# A minibinder for a DUF393 domain-containing protein

The target was a DUF393 domain-containing protein from a marine sediment metagenome.

Target sequence: MRLTKFDETYIRANTKYFFGQKFITKEQCDSVMSWLKGKDDKEARILVVSWMRADAVWVEEMLPVAMRRFWYVAPLVFVGLKLIKRTLLKRVKELTSSSFKGVD

Starting binder sequence: DLKDKLKNLDPDEFEDVMKEILKNLKKALFGSDDDDDDDDELFKIINELMYMLFEMIIDILKSGDYSEEAQEKIAAIFQFFNILRALRNA

Structure prediction before any mutation:
Amino acid sequence: MRLTKFDETYIRANTKYFFGQKFITKEQCDSVMSWLKGKDDKEARILVVSWMRADAVWVEEMLPVAMRRFWYVAPLVFVGLKLIKRTLLKRVKELTSSSFKGVD
Amino acid sequence: DLKDKLKNLDPDEFEDVMKEILKNLKKALFGSDDDDDDDDELFKIINELMYMLFEMIIDILKSGDYSEEAQEKIAAIFQFFNILRALRNA
């Protein structure tokens, strides 16, 4: 399965956010952006899978912290973050399954 | 250099080393009654570690190593990057 607009947006949005927050350098941001322009999307495919896996772990680890911080809407926080985690893991499964069946 | 040494570790070894680094950073940041001047230097160190970790991800992908072990390493690097990001914002 090829990268979708969602996958490319995930990388682009998160990378631009990291650069804007000064978590990464301009050169690092530009390197990632260059992978989104190429015909061969292998770097971007592996990056998005690894990034989504890490974010799914992070969302689950932050769930109790977020519910305590936003106690007044805790049920919405729970549902929202669980849904985000599920969406990320479903997409990871789709991307890794197509990698085994598709072009390597 | 520290980046090259961490890059050559398998994911389990990498996690062990990064956990020890995080323990020492948290101890320096929260476990001391030292003044806030030390905190500024620690935040610079945290930023430099974040730059190093993200560069490691870029280096692995540029090398063409797309193995399952490399993907696990990249995911572990992201996890520690996220922890450092939280410390930076704390």

All structures and effects on binding described here were computed, and none was tested by experiment.

## Helix 3 around the target's Gln28

The F54Y mutant came back with its predicted affinity sharply down. Phe54, on the binder's helix 3, had nestled among the target's Phe18, Ile24, Gln28, Val32 and Trp51. With tyrosine there, no reliable complex could be modelled. Tyrosine adds only a hydroxyl, but a largely hydrophobic pocket may offer that group neither room nor a hydrogen-bond partner.

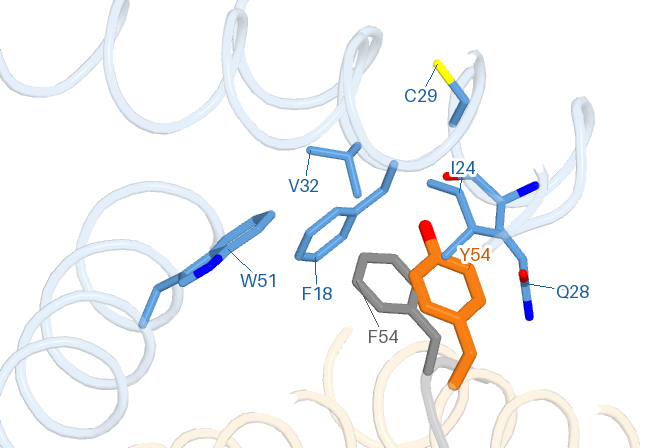
F54Y laid onto the parent's pose near target Phe18, Ile24, Gln28, Val32 and Trp51, with the old side chain gray, the new one orange and target residues blue. In every panel, a dashed line is a polar contact in that particular model; a bond that most other predictions lack is treated as absent in the text.

By the model's reckoning, the E55F mutant was a far weaker binder than the parent sequence. Glu55, next along helix 3, had hydrogen-bonded to the target's Gln28, and the mutant found no dependable placement. A phenyl ring cannot replace that bond, which suggested that this position needed a polar side chain.

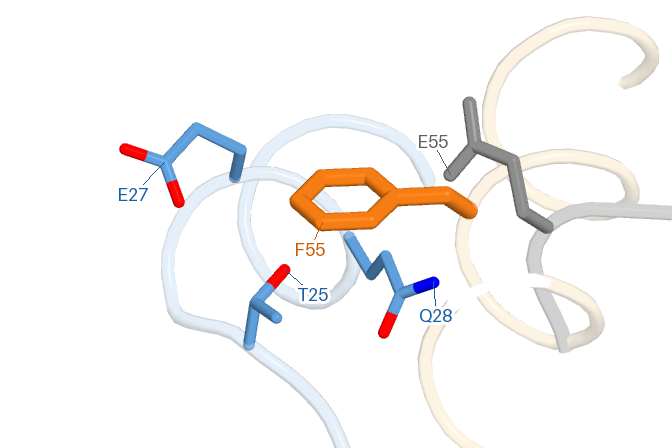
E55F laid onto the parent's pose beside target Thr25, Glu27 and Gln28.

## Helix 4 and the edges of the interface

In the A75T mutant, the predicted bond with the target was stronger than in the parent sequence. Ala75, on helix 4, had only grazed the target's Ser50 and Ala54, whereas threonine packed against Arg53 and Ala54. Further along, the binder's Asn82 gained a hydrogen bond to the target's Asp55. The somewhat larger side chain probably filled spare room and settled the helix. This mutant became the parent sequence.

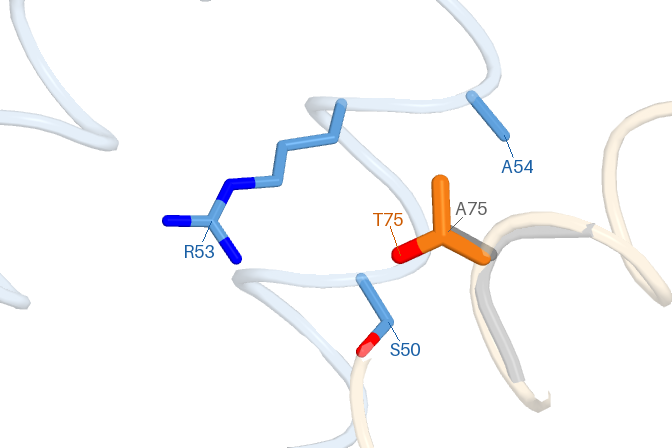
A75T with target Ser50, Arg53 and Ala54.

For Y51R/Q71T/R88E, predicted affinity went down. On helix 3, Tyr51 had lain against the target's Phe23, Ile24 and Thr25. Arginine gave up that packing and hydrogen-bonded to the backbone of Lys22. On helix 4, Thr71 traded glutamine's packing on target Ile46 for a backbone hydrogen bond to Ser50. Arg88 had bonded to the backbone of target Gln21 and Lys22 and rested on Phe23, but glutamate, which cannot donate such bonds, merely brushed Phe23. The binder's Leu61 also left target Glu43. No one change could be blamed.

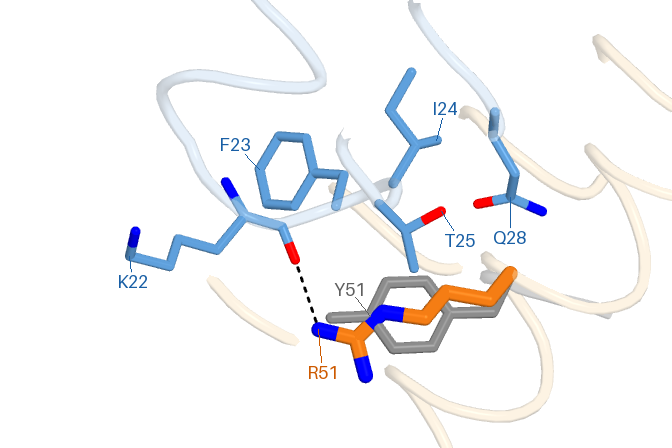
Y51R with target Lys22, Phe23, Ile24, Thr25 and Gln28.

## Around the target's Trp35 and Ile46

The model judged the I58L mutant a much weaker binder than the parent sequence. Ile58, on helix 3, had packed against the target's Gln28, Ser31 and Trp35, and leucine no longer reached Ser31. The binder's Phe54 also lost target Phe18, while its Lys62 picked up Trp35. Isoleucine branches nearer the backbone than leucine does, so this site seemed to care about shape as well as hydrophobicity.

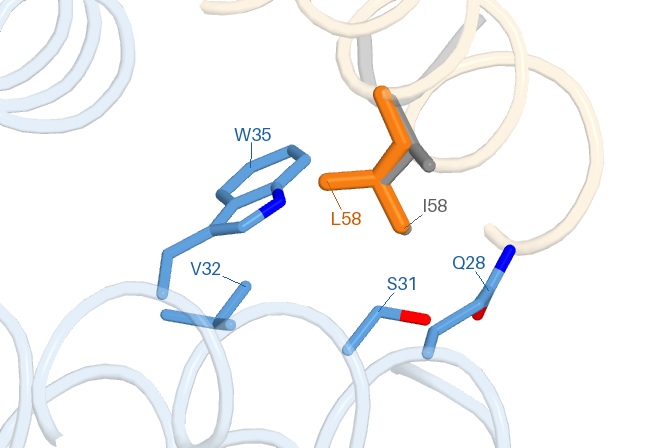
I58L with target Gln28, Ser31, Val32 and Trp35.

With I74L, the modelled hold on the target was weaker than the parent's. Either side chain at this helix 4 position packed on the target's Ser50, and the differences lay on helix 3. There, Ile58 moved from target Trp35 to Val32, and Leu61 lost Glu43 and Ile46 while gaining a backbone hydrogen bond to Trp35. Ile74 may therefore have helped to position the neighboring helix.

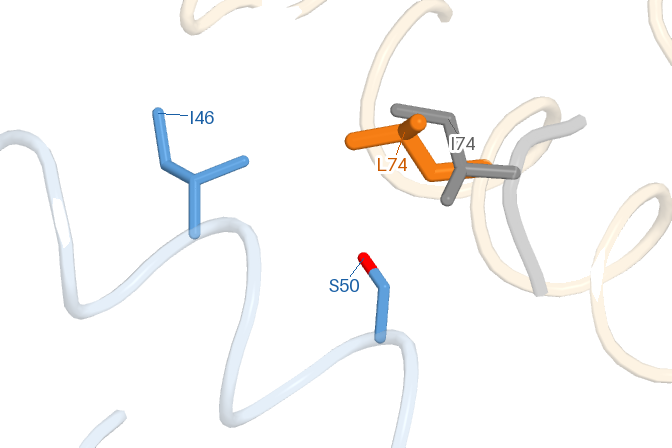
I74L with target Ile46 and Ser50.

The L61Y mutant showed a steep fall in predicted affinity. Leu61, late in helix 3, had fitted among the target's Trp35, Glu43, Ile46 and Leu47. With tyrosine, the binding arrangement became uncertain. A long, rigid ring was probably too much for a space that suited leucine.

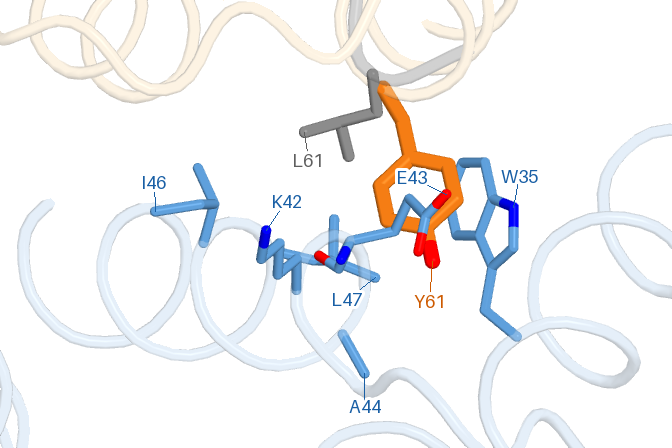
L61Y laid onto the parent's pose among target Trp35, Glu43, Ile46 and Leu47.

As the model saw it, the I58Q mutant bound far more weakly than the parent sequence. Glutamine still packed on the target's Gln28 and Trp35, and it added hydrogen bonds to Ser31 and the Gln28 backbone. However, the binder's Glu55 lost its own bond to Gln28, and Phe54 left target Phe18. A polar group must shed water to enter an interface, and the new bonds apparently did not make up for that cost and the loss of isoleucine's fit.

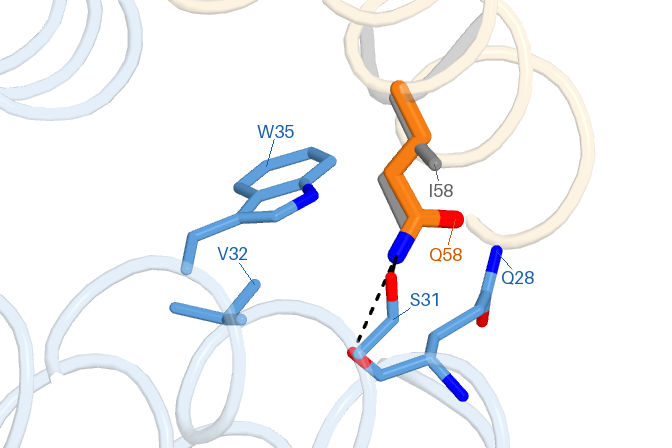
I58Q with target Gln28, Ser31, Val32 and Trp35.

## The target's Phe23 loop and Trp58

In the M50I/E55L/I83V mutant, the computed attachment to the target was far weaker than in the parent sequence. On helix 3, Met50 had rested on the target's Phe23 and Glu55 had bonded to Gln28, while Ile83 on helix 4 had packed on Trp58. No trustworthy complex emerged. Leucine, like phenylalanine earlier, removed the polar group at position 55, though the other changes may also have mattered.

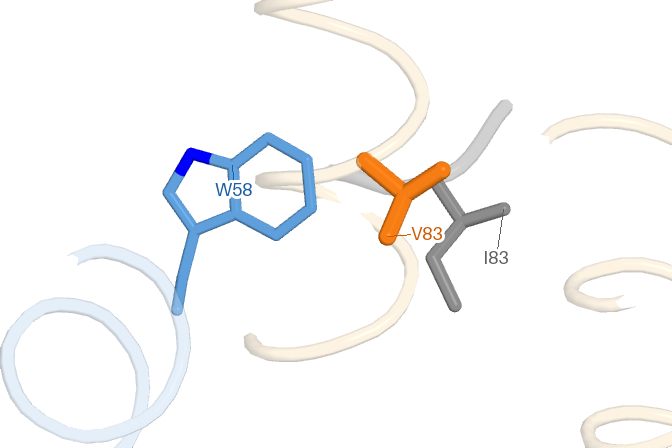
I83V with target Trp58.

For I58K/N82Q/R88D, predicted affinity dropped heavily, and the binder had no convincing placement. Lysine put a charge where Ile58 had packed against the target's Trp35. Glutamine lengthened Asn82, which had bonded to target Asp55 and leaned on Trp58. Aspartate removed the arginine that had reached the backbone of target Gln21 and Lys22. Each was a plausible cause, and their effects could not be separated.

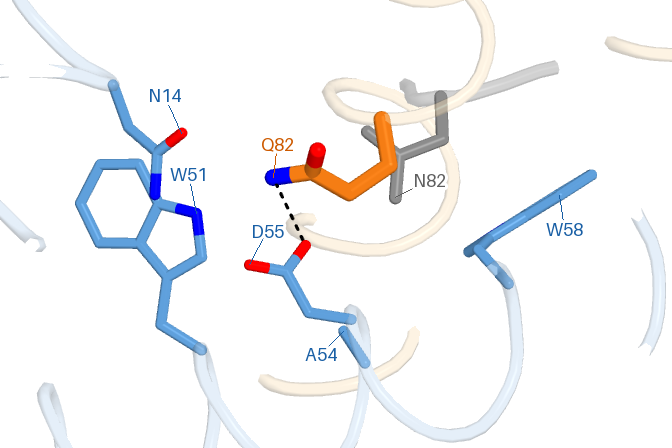
N82Q with target Asn14, Trp51, Ala54, Asp55 and Trp58.

By the model's estimate, the Y51F/L61F/I74V mutant was a much poorer binder than the parent sequence. It removed the hydroxyl from Tyr51 beside the target's Phe23 loop, enlarged Leu61 beside Trp35 and shortened Ile74 beside Ser50. No reliable structure of the complex was obtained. The ring at position 61 recalled L61Y, making crowding there a reasonable but unproven explanation.

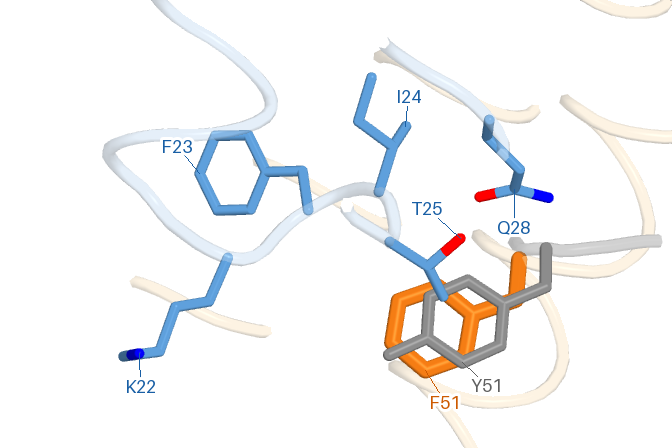
Y51F with target Lys22, Phe23, Ile24, Thr25 and Gln28.

With Y51Q/M56I/I58L, the predicted bond with the target was weaker than the parent's. Gln51 kept its packing on the target's Ile24 and Thr25, but replaced the ring's packing on Phe23 with hydrogen bonds to the Lys22 and Phe23 backbone. Position 56, also on helix 3, had no lasting target contact in either form, and Leu58 again missed Ser31. The binder's Phe54, Phe78 and Phe81 lost target Phe18, Ala54 and Phe23, respectively, while Arg88 gained a bond to Gln21. The decline was smaller than with I58L alone, for reasons the contacts left unclear.

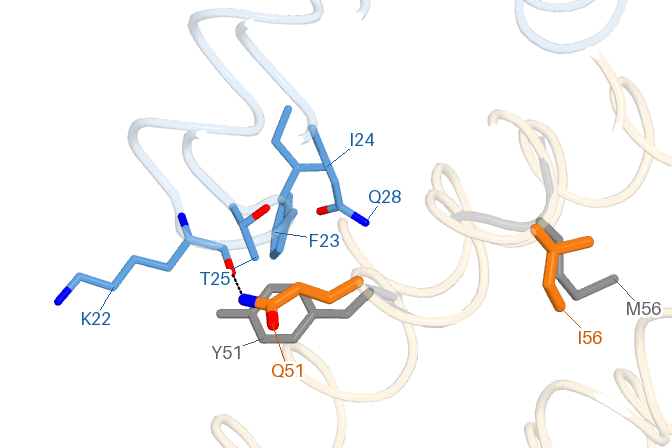
Y51Q and M56I, with target Lys22, Phe23, Ile24, Thr25 and Gln28.

The Y51F mutant came back with predicted affinity about level, and the parent sequence was retained. Phenylalanine packed on the target's Phe23, Ile24 and Thr25 just as tyrosine had, and the hydrogen bond from the binder's backbone to Gln28 survived. The hydroxyl thus appeared dispensable. This also pointed toward L61F, I74V or the combination as the trouble in Y51F/L61F/I74V.

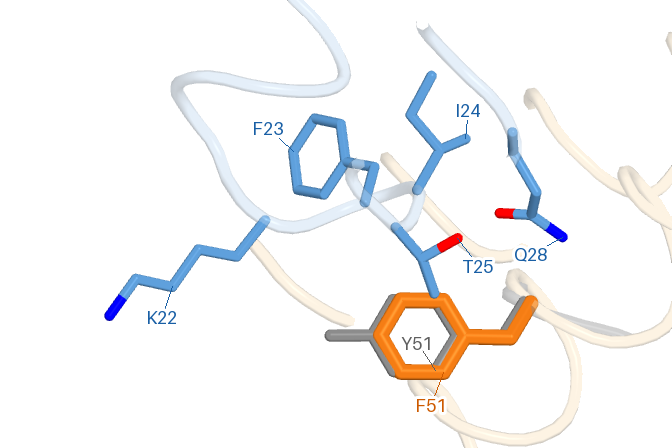
Y51F with target Lys22, Phe23, Ile24, Thr25 and Gln28.

## Helix 3 and positions away from the target

The model reckoned the E20K/N47I/E55D mutant a stronger binder than the parent sequence. Position 20, on helix 2, had no steady contact with the target before or after. On helix 3, Asn47 had hydrogen-bonded to the backbone of target Lys22, whereas isoleucine only skimmed Lys22 and Phe23. Aspartate at position 55 kept the bond to target Gln28 with a shorter side chain, and the binder's Phe54 lost Phe18. These contacts did not explain the gain, and no change was tested alone. All three were carried forward into the new parent sequence.

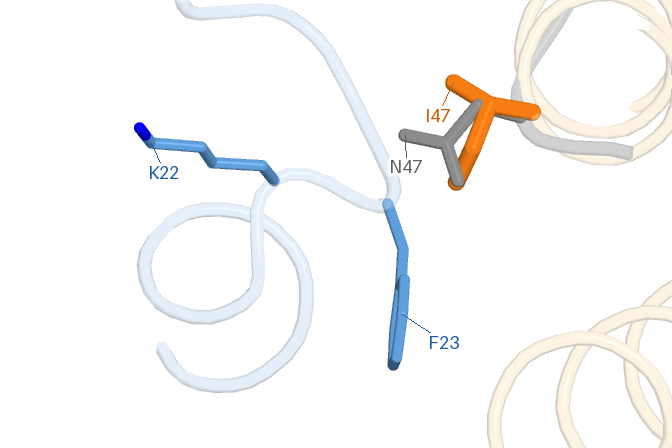
N47I with target Lys22 and Phe23.

In the K5I/K26E/I58L mutant, the modelled bond with the target was far weaker than in this new parent. Positions 5 and 26, on helices 1 and 2, made no lasting target contact in either sequence. Leu58 kept only the target's Gln28, losing both Ser31 and Trp35, although the binder's Arg88 gained packing on Phe23. Given its earlier showing, I58L was the likeliest contributor.

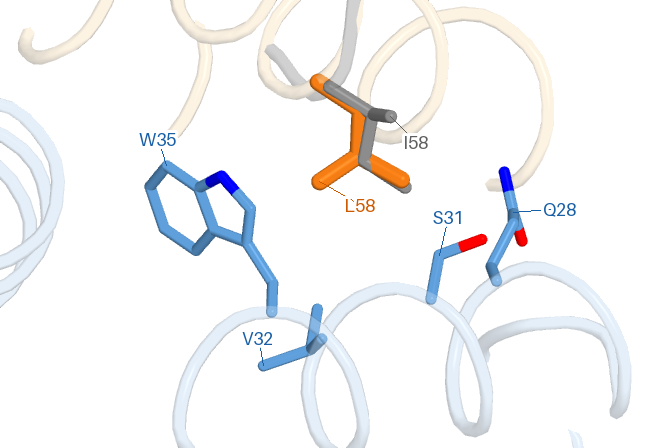
I58L with target Gln28, Ser31, Val32 and Trp35.

For M18A/I58L/I83R, predicted affinity was sharply down. Position 18, on helix 2, stayed clear of the target, though shortening a methionine could affect the binder's own packing. Ile83 had only lightly touched the target's Trp58, and arginine instead formed a salt bridge with target Glu61. Leu58 again held only Gln28, and the binder's Leu61 lost target Glu43. Whatever the salt bridge offered did not rescue the combination.

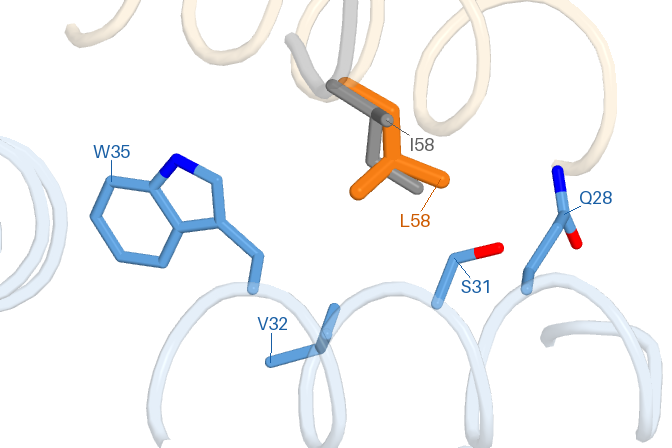
I58L with target Gln28, Ser31, Val32 and Trp35.

By the model's reckoning, the D36K mutant was about as good a binder as the parent sequence. Neither aspartate nor lysine at this helix 3 position made steady contact with the target, which probably explained why reversing the charge mattered so little. The change was not kept.

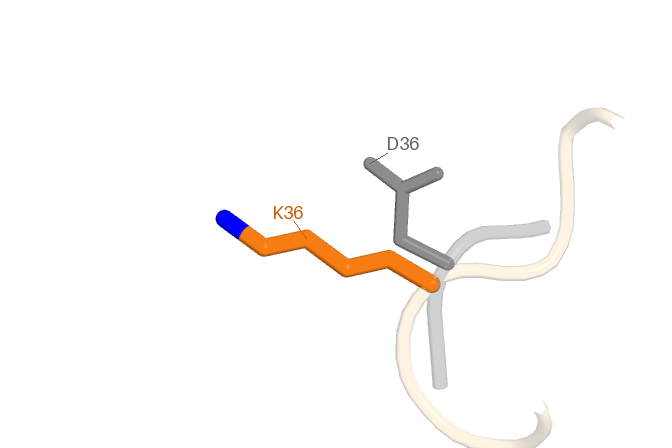
D36K, with no target residue close enough to be drawn.

With I58L alone in the current parent sequence, the predicted bond with the target was weaker. Leucine once more kept the target's Gln28 but lost Ser31 and Trp35. Along helix 3, Tyr51 lost a hydrogen bond to the backbone of target Lys22, Phe54 lost Trp51, and Leu61 lost Glu43. Leucine had now been unfavorable by itself in two backgrounds, suggesting that isoleucine's shape helped seat the whole helix.

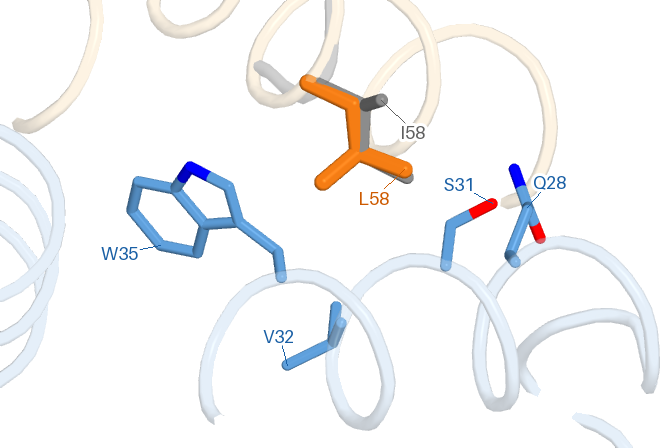
I58L with target Gln28, Ser31, Val32 and Trp35.

## The interface as a whole

The best design carried E20K/N47I/E55D/A75T and was predicted to bind far better than the starting sequence, with a confidently modelled interface.

Final binder sequence: DLKDKLKNLDPDEFEDVMKKILKNLKKALFGSDDDDDDDDELFKIIIELMYMLFDMIIDILKSGDYSEEAQEKITAIFQFFNILRALRNA

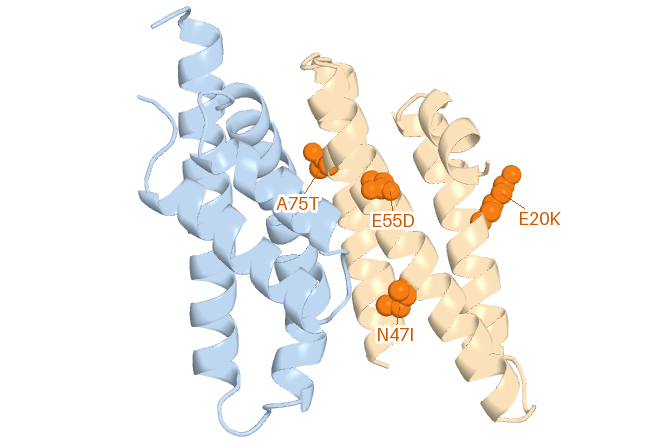
The final complex, with the target pale blue, the binder pale orange and side chains that differ from the start shown as orange spheres.

The predictions favored closely fitted hydrophobic side chains along the binder's helix 3: phenylalanine at 54 against the target's Val32 and Trp51, isoleucine at 58 against Ser31 and Trp35, and leucine at 61 against Trp35, Ile46 and Leu47. Either tyrosine or phenylalanine at 51 suited the target's Phe23 loop. Position 55 appeared to need a hydrogen-bond partner for target Gln28, with aspartate present in the best design.

On helix 4, the models favored isoleucine at 74 against the target's Ser50 and threonine at 75 against Arg53 and Ala54. The binder's Asn82 bonded to target Asp55, while Phe78 covered Leu47 and Trp51, and Phe81 and Arg85 covered Phe18 and Phe23. None of those four was changed on its own, so their preferences remained less certain.

The predictions argued against tyrosine at binder position 54, a ring at 55 or 61, leucine at 58 or 74, and a polar side chain at 58. Acidic residues at 88 were also suspect, though they appeared only in combinations. Across these models, new hydrogen bonds or salt bridges did not make up for disturbed packing around the target's Trp35.